An arginine sharing a β-strand surface with two tryptophans marked the binding site on the target, a UBP-type domain-containing protein, against which a 70-residue helical minibinder was edited. All structures and outcomes here were computational predictions, not laboratory measurements.

Target sequence: MSECPHVLDLPRPEPERLSDTCLVCRAEGTHPVQLRICLTCGHVGCCDSSPGRHASHHSQQEGHPVMRTLEHGESWRWCFADGSIV

Starting binder: DEEIKEFFKEFSKEFGGDPGDMYYKFKEYAKENPDSEIVRKFKKLLDKHPEAFKEFFSPNKLKELYRLLN

Predicted complex (target, then binder):
Amino acid sequence: MSECPHVLDLPRPEPERLSDTCLVCRAEGTHPVQLRICLTCGHVGCCDSSPGRHASHHSQQEGHPVMRTLEHGESWRWCFADGSIV
Amino acid sequence: DEEIKEFFKEFSKEFGGDPGDMYYKFKEYAKENPDSEIVRKFKKLLDKHPEAFKEFFSPNKLKELYRLLN
Repeated sequence: MSECPHVLDLPRPEPERLSDTCLVCRAEGTHPVQLRICLTCGHVGCCDSSPGRHASHHSQQEGHPVMRTLEHGESWRWCFADGSIV
Repeated sequence: DEEIKEFFKEFSKEFGGDPGDMYYKFKEYAKENPDSEIVRKFKKLLDKHPEAFKEFFSPNKLKELYRLLN
């Protein structure tokens, strides 16, 4: 089974990012290591290697399981619910 | 490609995180466990599919992984 059902629910086209950085990190005074964009709503959150882990917290809080990396030179998507590349 | 996706899923199940998080965790783990099965599996996949990993790691990260594993 290679297709994640959560990908089927994503908006088309993909939302534009809502910010250039993780605004919650800025509000809390923490540093993002890498950024992710939520493919449901465009929220920009920091990765789990960051103190804030705001991308995974957003996924948990809003029920938006699919994100894309914003790391320069990389092009993968991830599903938090399936724990896999999608 | 399926082997690579399966590897990332396996790594995430054991260590947590997405491919970007795995890069940082793998660097630390491989220093302490150079002969472990998951490190040897990653090295084999990197040698077998060098172009496919460009989707998941920037050029600088790939250089660092090659230095660490070879």

In the starting model, binder Asp18 formed a salt bridge with that arginine, Arg36, and lay against target Met67, Trp76 and Trp78. Binder Pro19 rested on both tryptophans and target Ile85. Each design was made from the best so far, the incumbent, and compared with it; edits were carried forward only when the incumbent was replaced.

Asp18Trp + Lys61Tyr was predicted to impair binding severely. The edits removed the charges that had paired with target Arg36 and with target Glu71 and Glu74, respectively. The binder could no longer be placed reliably, plausibly because both sets of salt bridges were gone.

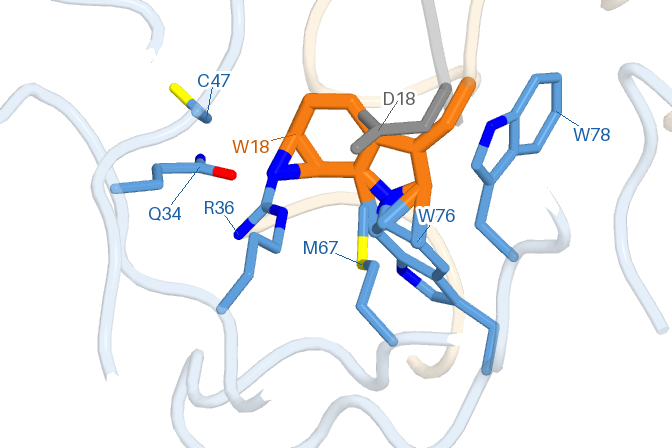
Asp18Trp near target Arg36, Trp76 and Trp78, with the old side chain gray, the new one orange and target residues blue. Throughout, dashed lines are the polar contacts of just the one model drawn; the text follows the consensus of the predictions, so the two can differ.

Glu55Pro + Ser58Met was also predicted to weaken binding greatly. Hydrogen bonds from the binder backbone to target Ser75 and Glu74 disappeared, the binder shifted, and its first helix left target Ser84 and Ile85. Proline lacks an amide hydrogen and may have distorted the fourth helix.

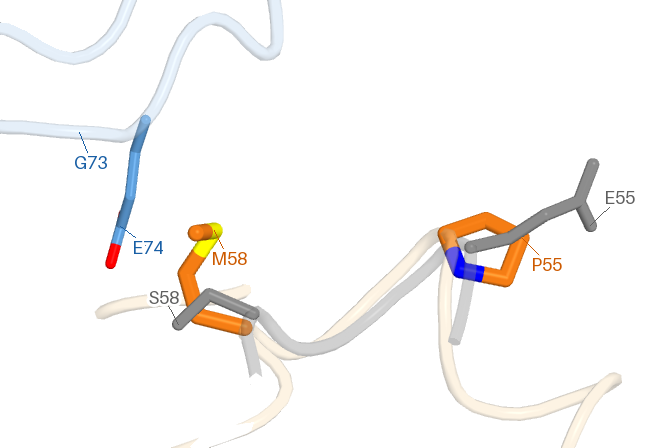
Glu55Pro + Ser58Met near target Gly73 and Glu74, with the old binder overlaid on the new pose.

Gly17Val + Asp21Asn was predicted to weaken binding. Binder Val17, like the glycine, only grazed target Trp78. Binder Asn21 relieved a like-charge approach to target Asp48 and still bonded to target Ser49, but lost the hydrogen bond to the Asp48 backbone. That loss, or valine straining the loop, could have been responsible.

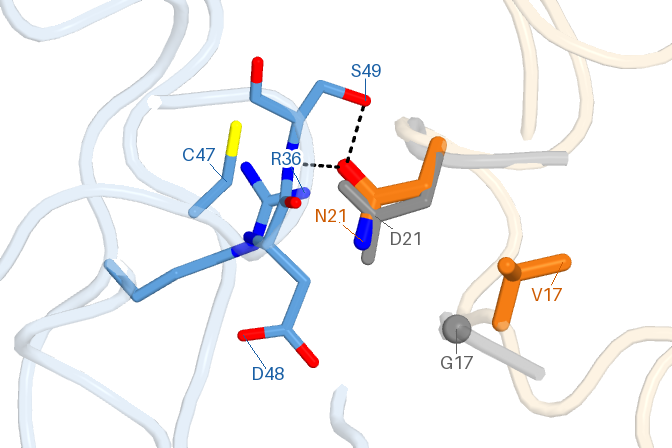
Gly17Val + Asp21Asn with target Arg36, Asp48 and Ser49.

Glu55Lys + Phe56Tyr was predicted to improve binding and became the incumbent. In the binder's fourth helix, Lys55 kept the backbone hydrogen bond to target Ser75, and Tyr56 lay against target Trp76 and Ile85 as phenylalanine had. These unchanged contacts did not explain the gain.

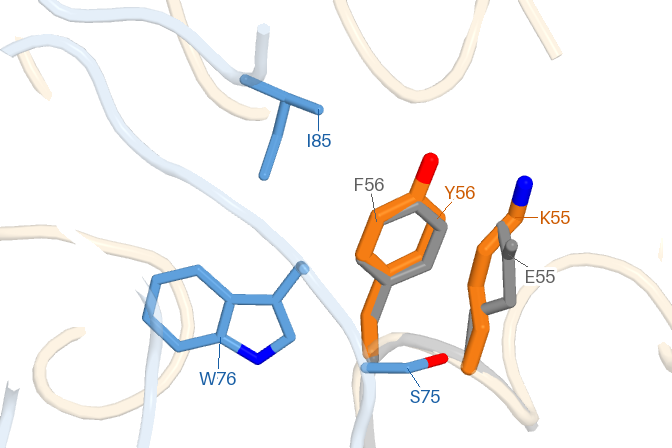
Glu55Lys + Phe56Tyr beside target Ser75, Trp76 and Ile85.

Ser12Ala + Lys55Glu was predicted to leave binding essentially unchanged. Binder Ala12 still met target Trp78, and the backbone bond to target Ser75 survived the charge reversal. This suggested that binder Tyr56 had supplied the preceding gain, unless alanine masked a cost of restoring glutamate.

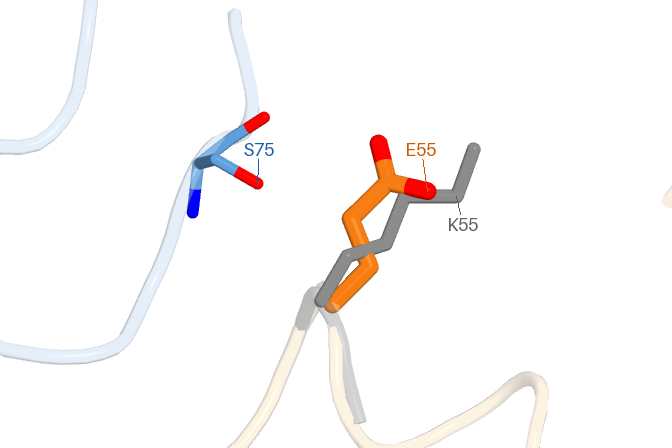
Lys55Glu beside target Ser75.

Asp18Phe + Tyr56Leu was predicted to impair binding markedly. Binder Phe18 spread onto target Cys47, Asp48 and Phe80 but gave up the salt bridge to target Arg36. Binder Leu56 retained the tyrosine's partners and added a backbone hydrogen bond to target Trp76. The extra contacts apparently could not offset an unpaired arginine, the loss of the tyrosine ring, or both.

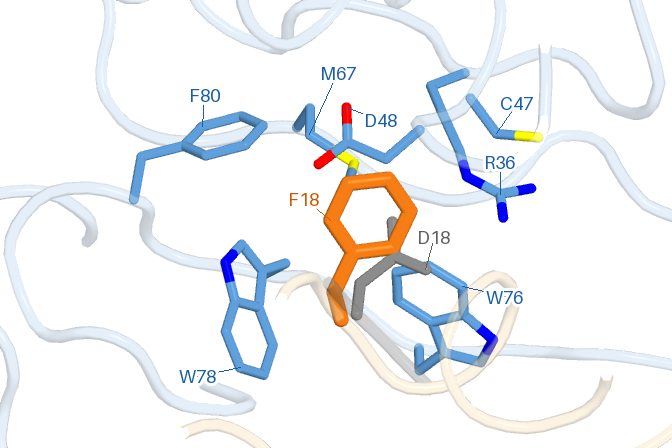
Asp18Phe among target Arg36, Met67, Trp76, Trp78 and Phe80.

With Glu28Asp + Glu37Tyr, predicted binding stayed about the same. These positions, in the binder's second and third helices, made no lasting contact with the target before or after.

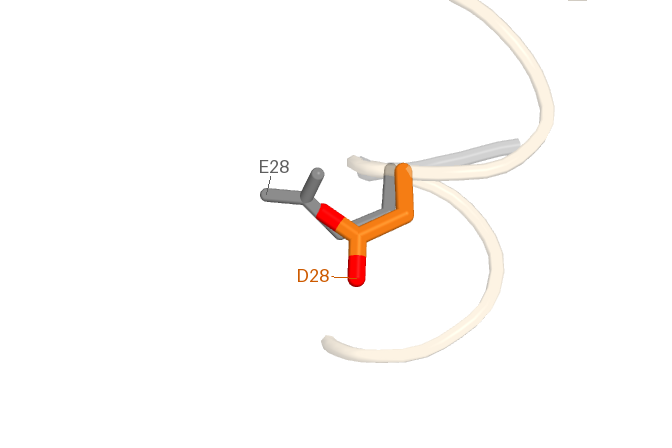
Glu28Asp, with no target residue near enough to draw.

Lys9Tyr + Phe57Ile likewise made little difference to predicted binding. Binder Tyr9 took over the lysine's contact with target Ser84, while binder loop position 57 still only brushed target Glu74. Neither contact appeared to require the original side chain.

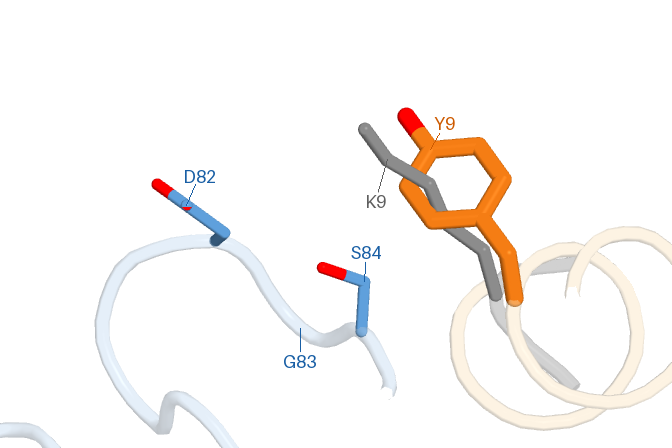
Lys9Tyr near target Asp82, Gly83 and Ser84.

Ser12Asp + Lys55Glu was predicted to weaken binding sharply. The binder moved, losing the contacts from position 12 to target Trp78, from position 55 to target Ser75, and from its first helix to target Ser84 and Ile85. Only position 12 distinguished this design from the neutral Ser12Ala + Lys55Glu, which implicated aspartate, probably because a carboxylate is costly to bury against an indole ring.

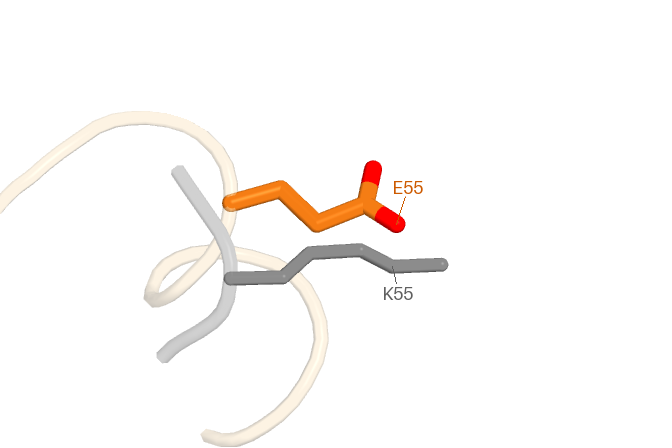
Lys55Glu, with the old binder overlaid on the new pose and no target residue in range.

For Asp21Arg + Lys61Arg, binding was predicted to be greatly impaired. Binder Arg61 preserved the salt bridges to target Glu71 and Glu74. Binder Arg21, however, lost the hydrogen bonds to target Ser49 and approached the like charge of target Arg53, making it the likelier cause. The binder's first helix also lost its hold on target Ser84 and Ile85.

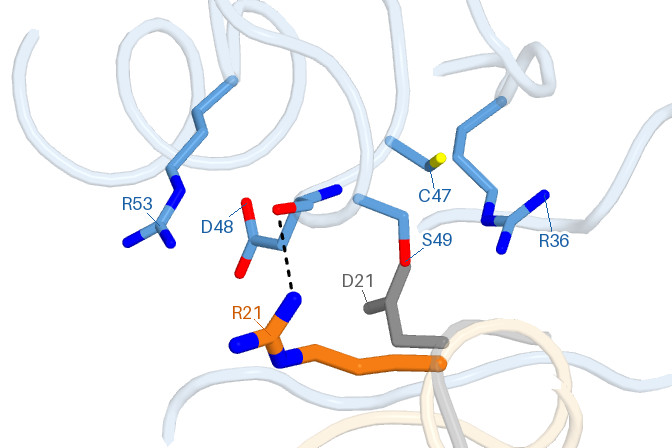
Asp21Arg near target Asp48, Ser49 and Arg53.

Gly20Ser + Asp21Asn was predicted to weaken binding severely. Binder Ser20 gained a hydrogen bond to target Gln34, but binder Asn21 scarcely reached target Ser49. Since asparagine had bonded there when position 20 was glycine, the added side chain may have held the second helix away from that loop.

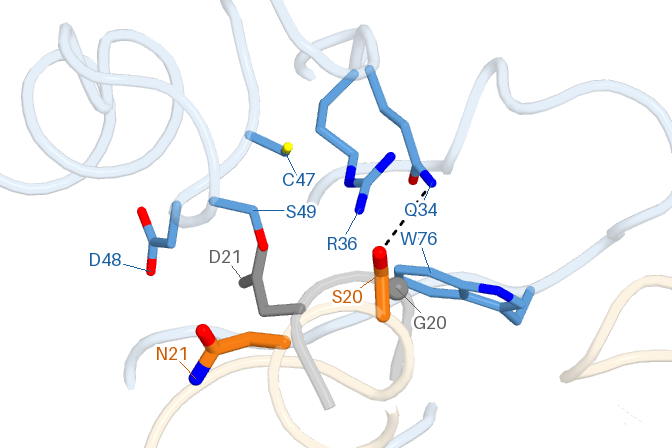
Gly20Ser + Asp21Asn with target Gln34, Arg36, Asp48 and Ser49.

Phe8Tyr + Tyr24Leu was predicted to impair binding. Binder Leu24 kept target Gln34 but no longer reached target Val33. Binder Tyr8 stayed on target Ile85, although its helix neighbours Lys5, Lys9 and Ser12 lost their contacts. Poorer packing at either site may have outweighed a new salt bridge from binder Asp21 to target Arg36.

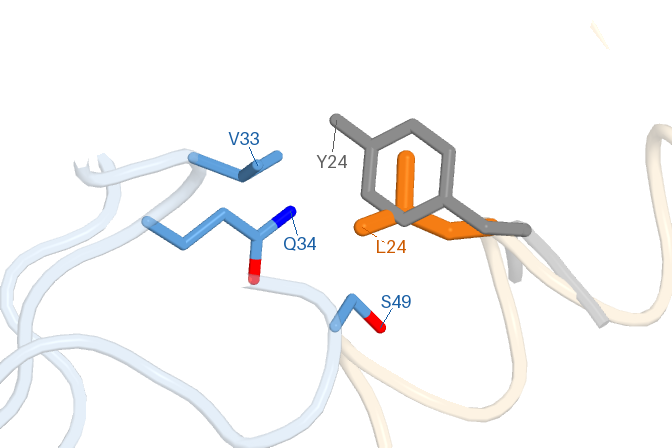
Tyr24Leu beside target Val33, Gln34 and Ser49.

Glu2His + Ser12Asn was predicted to strengthen binding, and this design replaced the incumbent. Binder position 2 remained off the interface, while Asn12 lay on target Trp78 as serine had. A neutral amide may suit that ring better than a carboxylate, but the contacts did not explain the gain over serine, and neither edit was tested alone.

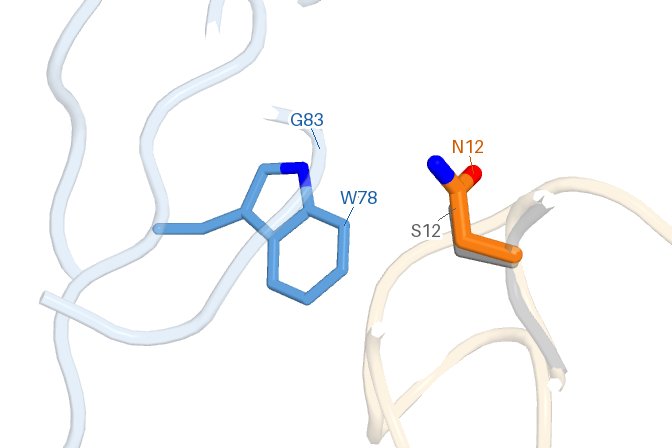
Ser12Asn beside target Trp78 and Gly83.

Lys5Phe + Gly20Gln was predicted to impair binding heavily. Binder Phe5 reached target Val86 as well as Ile85, and binder Gln20 hydrogen-bonded to target Arg36, which glycine had only skimmed. Meanwhile, binder Lys9, Asn12 and Asp18 parted from target Ser84, Trp78 and Met67, respectively, suggesting that added bulk disturbed the fit.

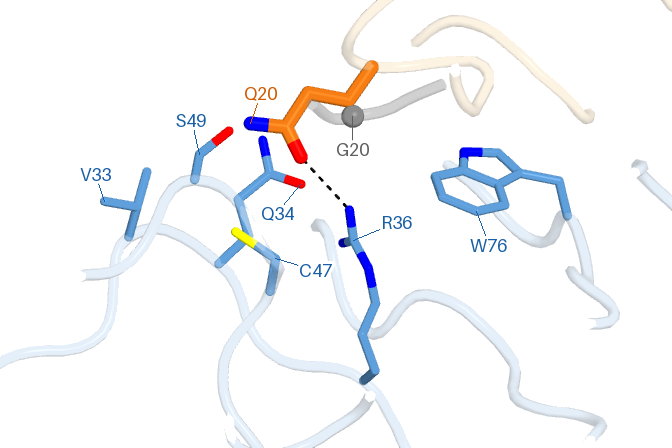
Gly20Gln among target Gln34, Arg36 and Trp76.

With Phe8Pro + Asp18Glu, binding was predicted to weaken greatly. Binder Glu18 kept the aspartate's salt bridge and packing, whereas binder Pro8 lost target Ile85. Proline probably disrupted the first helix, although a penalty from the longer acid could not be excluded.

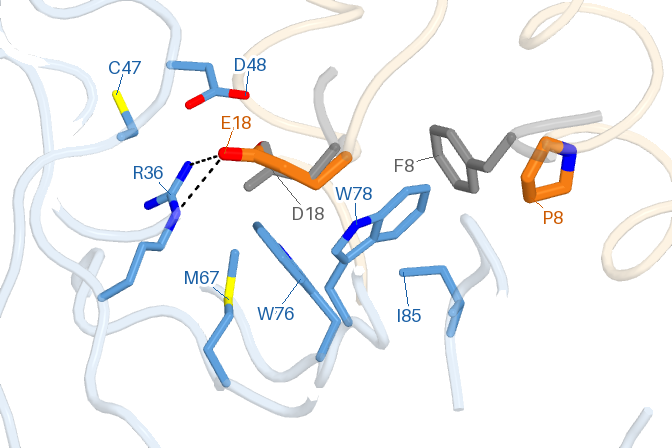
Phe8Pro + Asp18Glu with target Arg36, Trp76, Trp78 and Ile85.

Phe8Val + Gly20Ser was predicted to impair binding severely. Binder Val8 touched target Trp78 as well as Ile85, and binder Ser20 again bonded to target Gln34. Yet binder Tyr24 lost Gln34, and binder Lys61 lost its salt bridge to target Glu71. This fitted a need for glycine at position 20, though the missing phenyl ring may also have mattered.

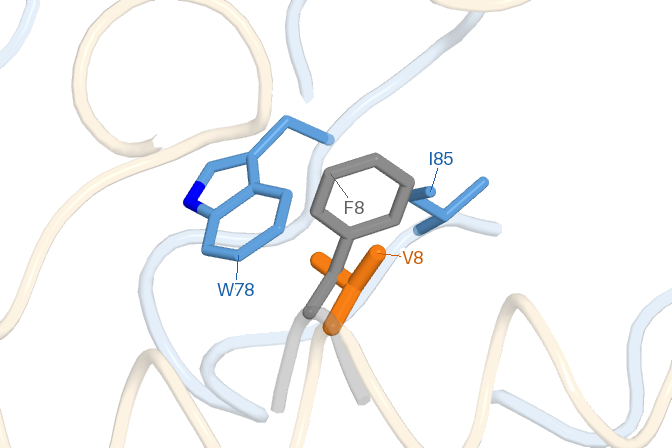
Phe8Val beside target Trp78 and Ile85.

Phe15Val + Phe53Leu was predicted to improve binding and was carried forward. Neither position, in the binder's first and fourth helices, held a steady target contact before or after. Interface contacts therefore offered no explanation; altered packing within the binder was one possibility.

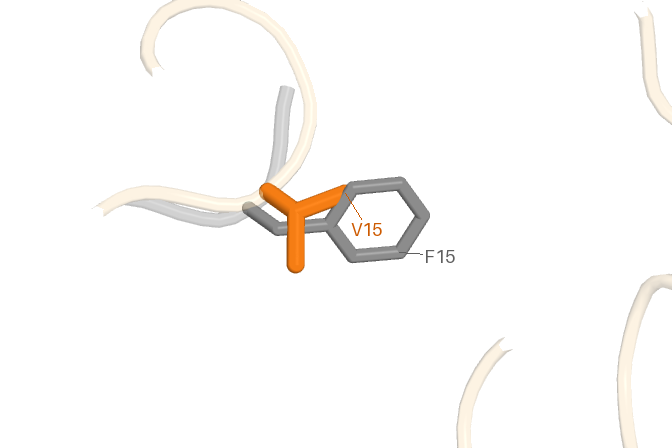
Phe15Val, with no target residue near enough to draw.

This last design was the best overall. It carried Glu2His + Ser12Asn + Phe15Val + Phe53Leu + Glu55Lys + Phe56Tyr, which together were predicted to strengthen binding greatly over the start.

Final binder: DHEIKEFFKEFNKEVGGDPGDMYYKFKEYAKENPDSEIVRKFKKLLDKHPEALKKYFSPNKLKELYRLLN

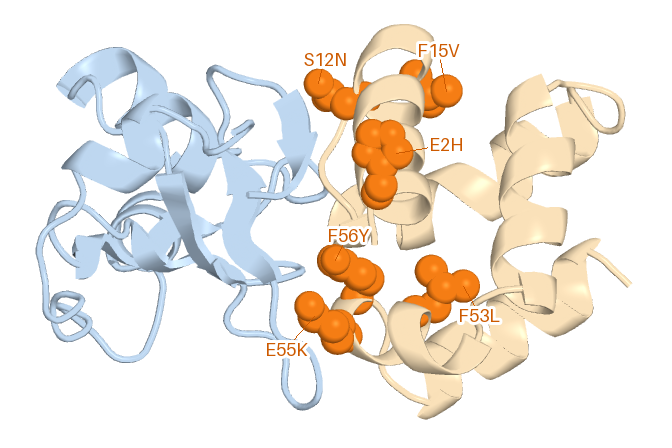
The final complex, with the target pale blue, the binder pale orange and side chains that differ from the start as orange spheres.

Overall, the predictions favored a binder with Asp18 paired to target Arg36, Pro19 across target Trp76 and Trp78, glycine at position 20, and Asp21 hydrogen-bonded to target Ser49. Around this centre they favored aromatic binder residues: Phe8 on target Ile85, Tyr24 on target Val33 and Gln34, and Tyr56 on target Trp76 and Ile85. Binder position 12 suited a compact, uncharged side chain against target Trp78, and position 61 a positive one facing target Glu71 and Glu74. Binder positions 55 and 58 bonded to target Ser75 and Glu74 through their backbones, and position 55 accepted either charge.

The predictions disfavored designs with aromatics at binder position 18, a side chain at 20, asparagine or arginine at 21, aspartate at 12, or proline at helical positions 8 and 55, although most of these lessons rested on paired edits. New contacts did not appear to repay the loss of established ones, and every predicted improvement left the central contacts in place.